Side-chain replacements in a nanobody modelled against a Myxococcota FMN reductase-like protein

The target was an NADPH-dependent FMN reductase-like domain-containing protein from Myxococcota, and the sequence used may represent a single domain of it. The site comprised parts of several helices, neighbouring loops and one strand residue. All structures and binding outcomes described here were computed by a predictive model, and none was measured experimentally.

Target sequence: MRVLAIAGSLRATSSNAALLRAASRVAPAGTELTIYDGLGGLPHFTPDLDVEPIPEPVSALRAQIGAVDALAISSPEYAHGMPGSLKNALDWLVSALEPIGKPVLLVSASPGGALHAHAQLLEVLRTMSMQVIDGGAYVFSRAQLDGEGGITAPQVVAALATGFARLAQACAAG

Starting nanobody (VHH) sequence: QVQLQESGGGLVQPGGSLRLSCAASGTTVSDNIMGWYRQAPGKERELVASIGIDGFTKYAESVEGRFTISRDNVKNTLYLQMNSLKPEDTAMYYCRDFNSKSWGQGTQVTVSS

Residues were numbered sequentially along each chain, not by an antibody scheme. In the starting model, the binder's framework residue Leu47, CDR2 residues Ser50 and Lys58, and CDR3 residue Phe98 gathered around target Ile100. Binder Ile33, in CDR1, lay against target Ser129, and binder Phe56, in CDR2, against target Thr127. Every replacement was made in the binder, and each candidate was built from and compared with the baseline, the best design up to that point.

1. Asp54Asn, Lys58Met and Lys101Tyr together were predicted to diminish binding sharply. Lys58 had hydrogen-bonded to the backbone of target Leu93, Val94 and Ala96, and Lys101, in CDR3, to that of target Ala170, while Asp54, in CDR2, only grazed target Arg126 and Thr127. Methionine's side chain cannot donate hydrogen bonds, which may have mattered, but the candidate could not be placed reliably and no single replacement could be blamed.

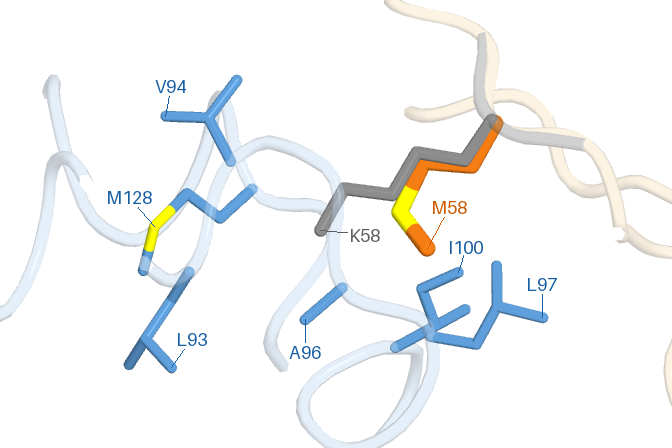
Lys58Met laid onto the earlier pose beside target Leu93, Val94, Ala96 and Ile100, with the old side chain gray, the new one orange and target residues blue. In every panel, a dashed line is a polar contact in that particular model; the text follows the consensus of the predictions, so the two can differ.

2. Tyr59Asn left predicted binding essentially unchanged. Both side chains at this CDR2 position merely brushed target Leu97, so the aromatic ring apparently contributed little. Nearby, binder Lys58 gained contact with target Leu97 but lost it with Leu93 and Met128, and binder Phe56 no longer rested on target Thr127. The starting design remained the baseline.

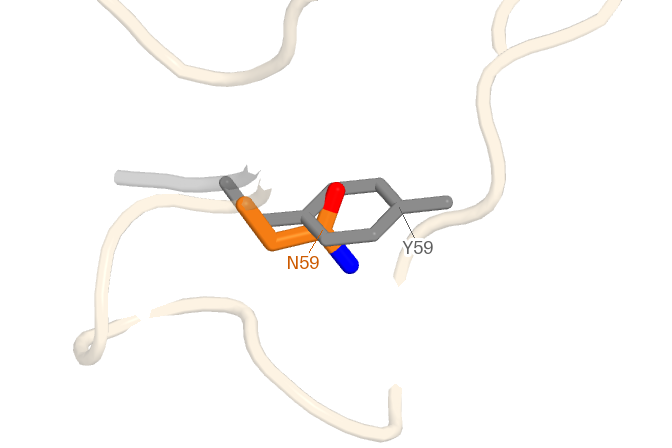
Tyr59Asn, with no target residue near enough to be drawn.

3. With Ile53Thr, the modelled interface improved. Neither residue at this CDR2 position touched the target consistently, although binder Ile33 gained contact with target Gly101. The smaller, more polar threonine may have helped indirectly by altering how the loops settled. This candidate became the baseline.

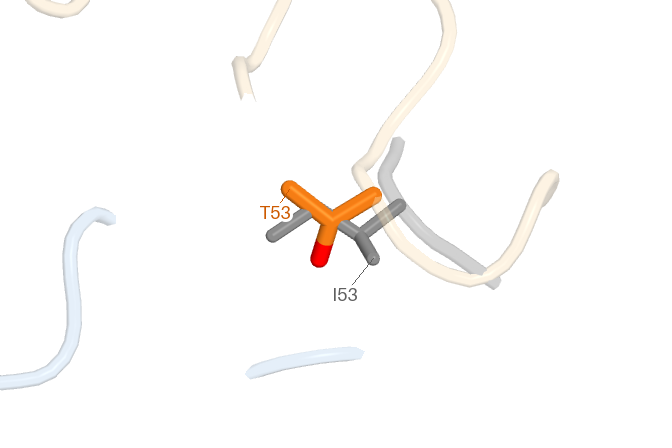
Ile53Thr, without any target residue in drawing range.

4. The candidate carrying Gly52Pro, Lys58Ile and Ser100Ala was expected to be a much weaker binder. In the baseline, Gly52 of CDR2 lightly touched target Ser129, Lys58 hydrogen-bonded to the backbone of target Val94 and Ala96, and Ser100 of CDR3 shared a main-chain hydrogen bond with target Gly174. No dependable complex emerged. Proline restricts the backbone and isoleucine offers no side-chain donor, so either was a plausible cause.

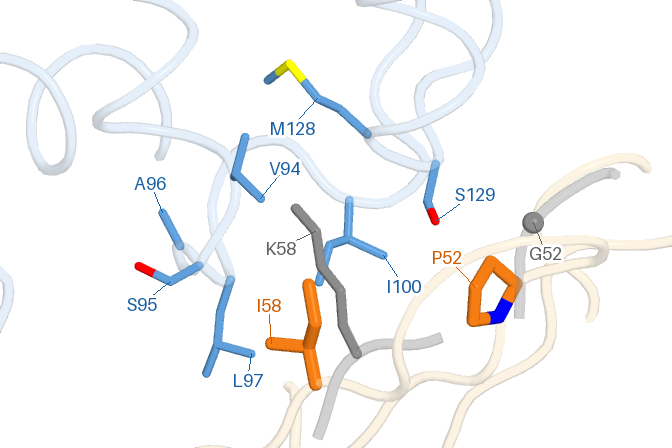
Lys58Ile and Gly52Pro near target Val94, Ala96, Ile100 and Ser129.

5. Under Ile33Val, Ser100Pro and Lys101Ile, the modelled interface deteriorated severely. Ile33 had nestled against target Gly101, Ser129, Met130 and Gln131, and Lys101 against target Cys171 and Ala173. Valine may have underfilled the first patch, or proline disturbed the main-chain bond to target Gly174, but the new contacts were too uncertain to tell.

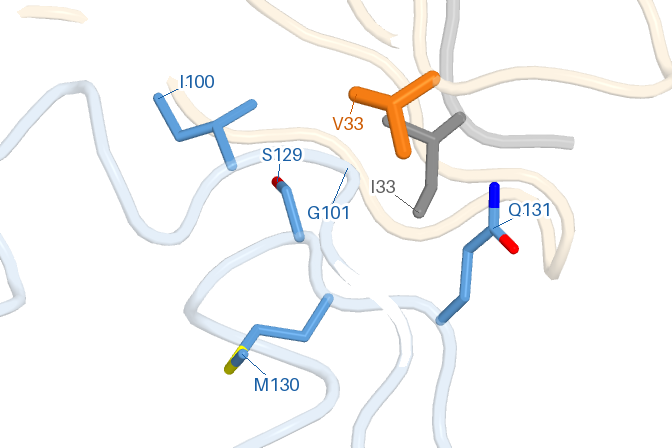
Ile33Val beside target Gly101, Ser129, Met130 and Gln131.

6. Thr28Ile, Ile33Phe and Phe56Tyr were predicted to diminish binding greatly. Thr28, in CDR1, had made no lasting contact, whereas Ile33 sat against target Gly101 and Ser129 to Gln131, and Phe56 against target Thr127. A rigid ring at binder position 33 may have been too bulky, though the model gave no trustworthy arrangement in which to check this.

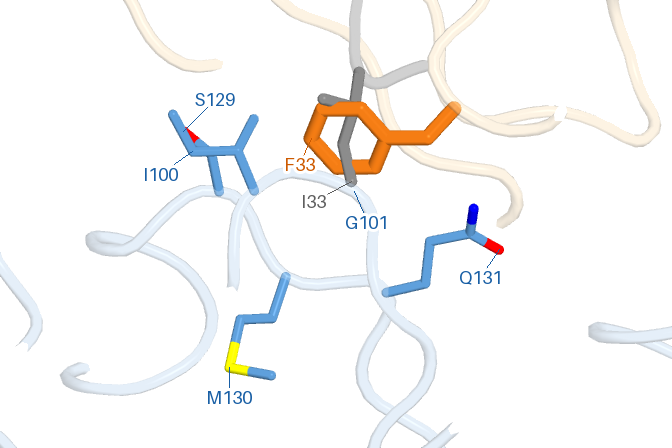
Ile33Phe with target Ile100, Gly101 and Ser129 to Gln131.

7. Combining Phe56Tyr, Phe98Leu and Asn99Ala gave what was expected to be a far weaker binder. In CDR3, Phe98 had covered target Ile100 and Gly101 and made a backbone hydrogen bond to target Gln131, which binder Asn99 also touched. The candidate found no convincing position. A glycine leaves the target backbone exposed to a flat ring, and branched leucine may have covered it less well.

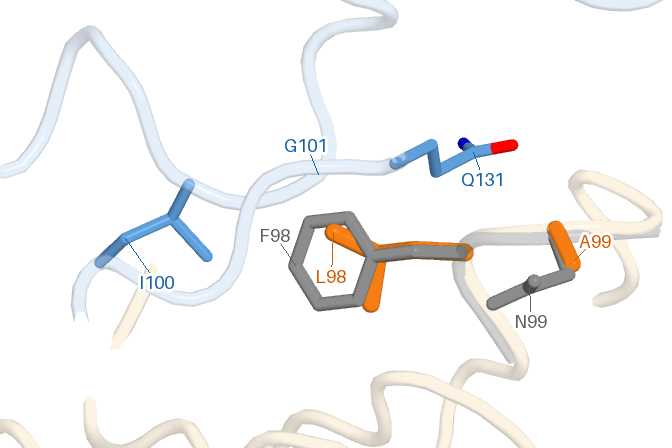
Phe98Leu and Asn99Ala superimposed on the earlier pose, with target Ile100, Gly101 and Gln131.

8. Ile33Tyr, Phe98Thr and Asn99Ser caused the modelled interface to deteriorate markedly. All three original residues had met target Gln131, and the first two also met target Gly101. Enlarging one side chain while shrinking its neighbours probably spoiled their shared fit, although the resulting binding geometry was unresolved.

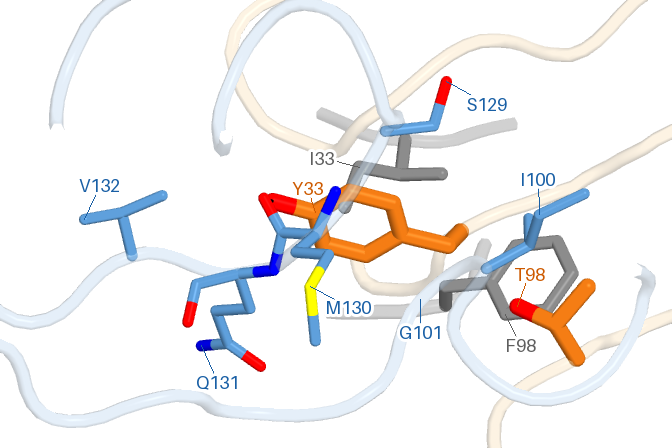
Ile33Tyr and Phe98Thr among target Ile100, Gly101 and Ser129 to Val132.

9. After Asp54Tyr, Phe56Tyr and Ser100Thr, the modelled interface held about level. Binder position 54 exchanged a hydrogen bond to target Thr127 for one to Glu123, with the new ring lying against Glu123 and Arg126. Tyr56 kept the contact with target Thr127, while Thr100 lost the main-chain bond to target Gly174. Gains and losses may have cancelled, and the baseline stayed. The tolerance of Phe56Tyr here suggested that its companions had done the damage in candidates 6 and 7.

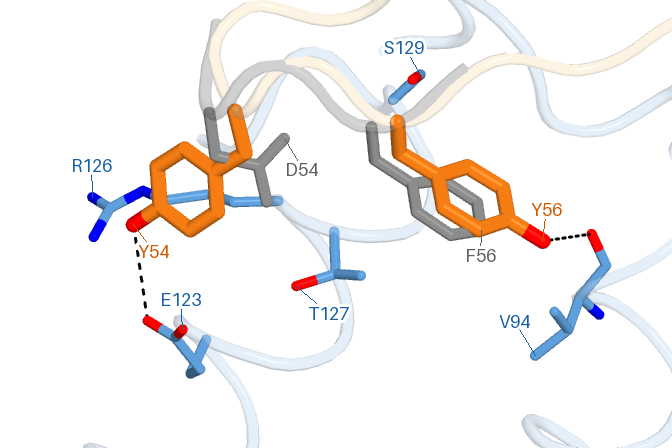
Asp54Tyr and Phe56Tyr alongside target Glu123, Arg126 and Thr127.

10. Asp54Ser, Phe56Asp and Ser100Val were predicted to diminish binding steeply. Asp54 and Phe56 had both engaged target Thr127, and Ser100 had bonded to target Gly174. No credible complex remained to inspect. One possible cause was aspartate at binder position 56, since burying a charge in place of a nonpolar ring carries the cost of stripping away its water.

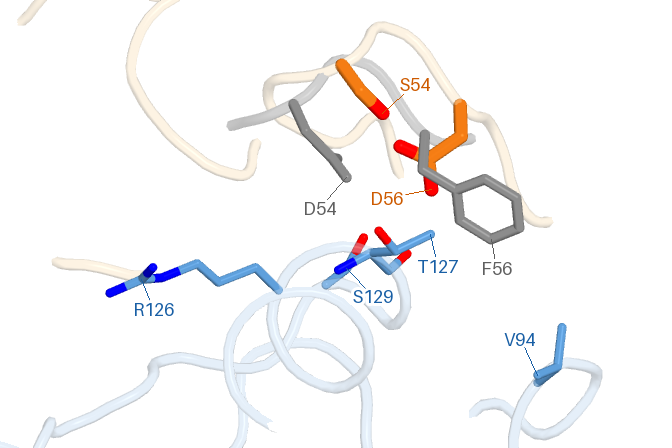
Phe56Asp and Asp54Ser near target Val94, Arg126, Thr127 and Ser129.

11. The candidate carrying Asp54Leu, Lys58Asn and Tyr59Asn was expected to be a stronger binder. Leu54 gave up the hydrogen bond to target Thr127 and leaned on target Arg126, whose long side chain offers nonpolar surface. Asn58 retained the bond to the backbone of target Val94 and the contact with Ile100, but not those with Ala96 and Met128, so a neutral donor apparently sufficed. Asn59 still only skimmed target Leu97, and binder Gly52 gained a backbone hydrogen bond to target Ser129. Tyr59Asn had been neutral alone, which pointed toward the other two replacements without separating them. All three entered the baseline.

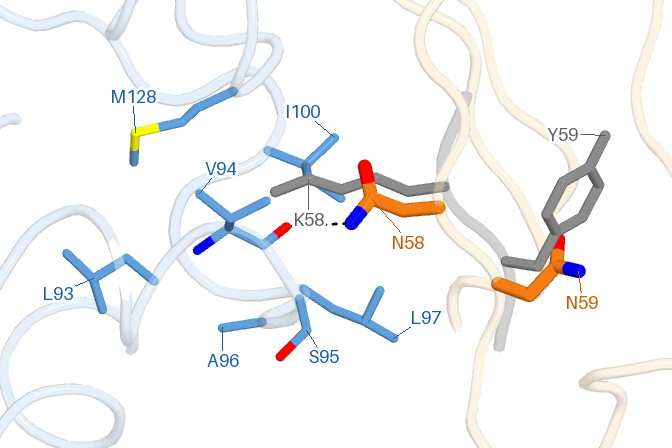
Lys58Asn and Tyr59Asn beside target Val94, Ala96, Leu97 and Ile100.

12. Gly52Leu alone was predicted to diminish binding drastically. Glycine had formed the backbone hydrogen bond to target Ser129, and with leucine the nanobody could no longer be positioned with confidence. The close approach probably left no room for a large side chain, or needed glycine's backbone flexibility. Either reading also fitted the proline in candidate 4.

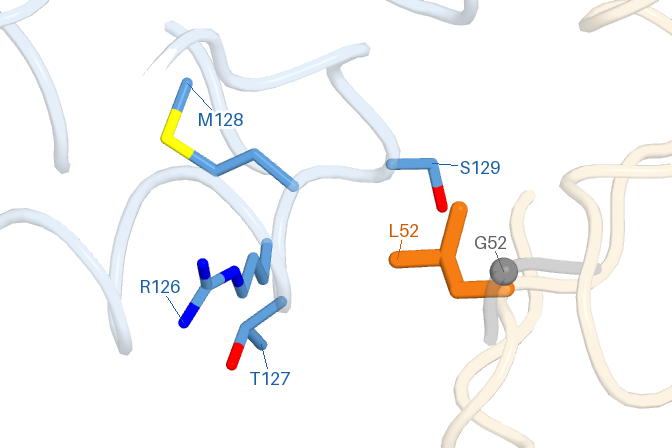
Gly52Leu laid over the earlier pose, with target Arg126 to Ser129.

13. With Ser50Thr, the modelled interface deteriorated substantially. Serine had scarcely reached target Ile100 in the baseline, and threonine pressed against it. However, binder Leu47 lost its own contact with that isoleucine, and binder Phe98 lost its backbone hydrogen bond to target Gln131. The extra methyl group seemed to act as a wedge, gaining a local contact at its neighbours' expense.

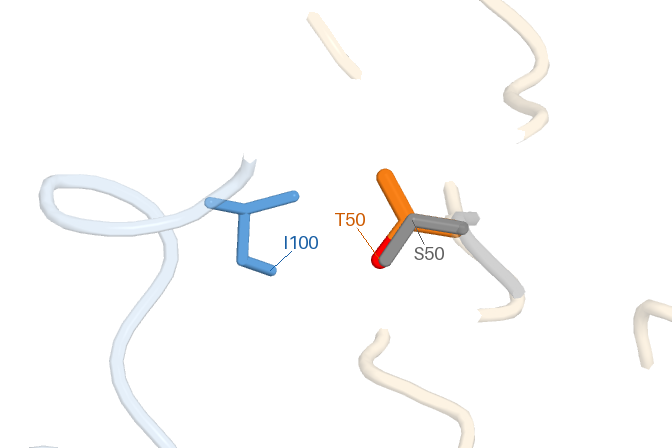
Ser50Thr next to target Ile100.

14. Ile33Tyr, Gly52Leu and Asn99Ser produced a candidate expected to be a much weaker binder. The original residues had lain along target Ser129 to Gln131, and their replacements could not be located reliably. Gly52Leu had been damaging by itself, so this result said little about the other two.

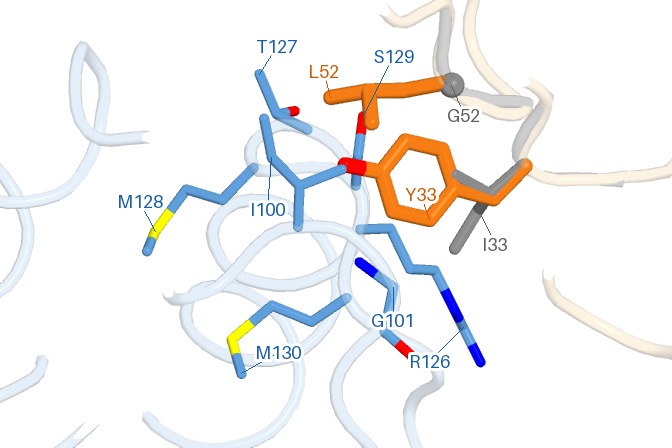
Ile33Tyr and Gly52Leu overlaid on the earlier pose, with target Ile100, Gly101 and Arg126 to Met130.

15. Asp31Glu, Phe56Leu and Ser100Met were predicted to boost binding. Binder position 31, in CDR1, had no stable contact before or after. Leu56 only grazed target Val94, Thr127 and Ser129, where phenylalanine had rested on Thr127, and Met100 lost serine's faint touch on target Gly174. The contacts did not explain the gain. All three replacements were kept.

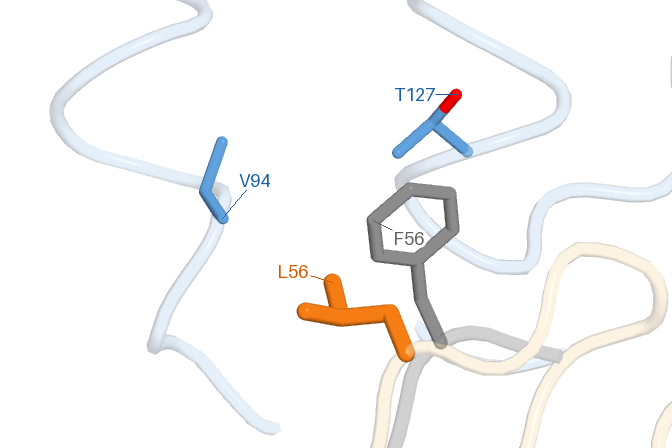
Phe56Leu with target Val94 and Thr127.

Candidate 15 was the best design overall, carrying Asp31Glu, Ile53Thr, Asp54Leu, Phe56Leu, Lys58Asn, Tyr59Asn and Ser100Met. It was expected to be a far stronger binder than the starting nanobody, although its interface was modelled with only moderate confidence.

Final sequence: QVQLQESGGGLVQPGGSLRLSCAASGTTVSENIMGWYRQAPGKERELVASIGTLGLTNNAESVEGRFTISRDNVKNTLYLQMNSLKPEDTAMYYCRDFNMKSWGQGTQVTVSS

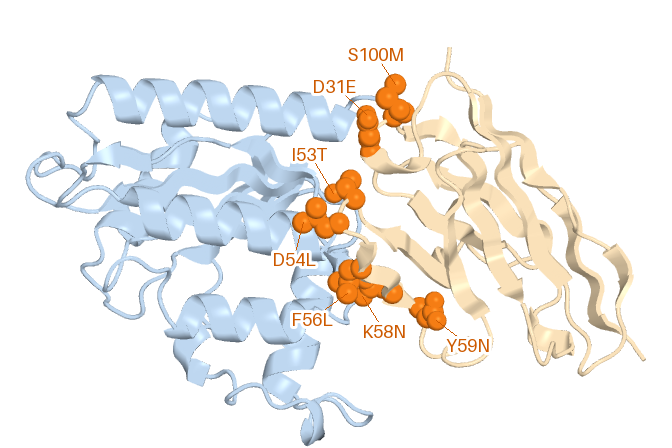
The whole final complex, with the target pale blue, the binder pale orange and side chains that differ from the start shown as orange spheres.

The predictions favored a binder that surrounded target Ile100 with nonpolar Leu47 and aromatic Phe98, and set a medium-sized aliphatic residue, Ile33, against target Ser129 and Met130. At binder position 58 they favored a donor, such as asparagine, able to reach the backbone of target Val94. Leucines at binder positions 54 and 56 suited the helix bearing target Arg126 and Thr127, though neither was tested alone, whereas binder Thr53 helped by itself without steady contact. Binder Lys101 supplied a hydrogen bond to the backbone of target Ala170. Binder Glu61 remained close to the like-charged target Glu52, a possible liability that went untested.

The clearest thing to avoid was added bulk at binder Ser50 or Gly52, where single replacements greatly reduced predicted binding. Changing binder Ile33, Phe98, Asn99 or Lys101, making position 58 nonpolar or placing aspartate at position 56 also accompanied large predicted losses, though always alongside other replacements.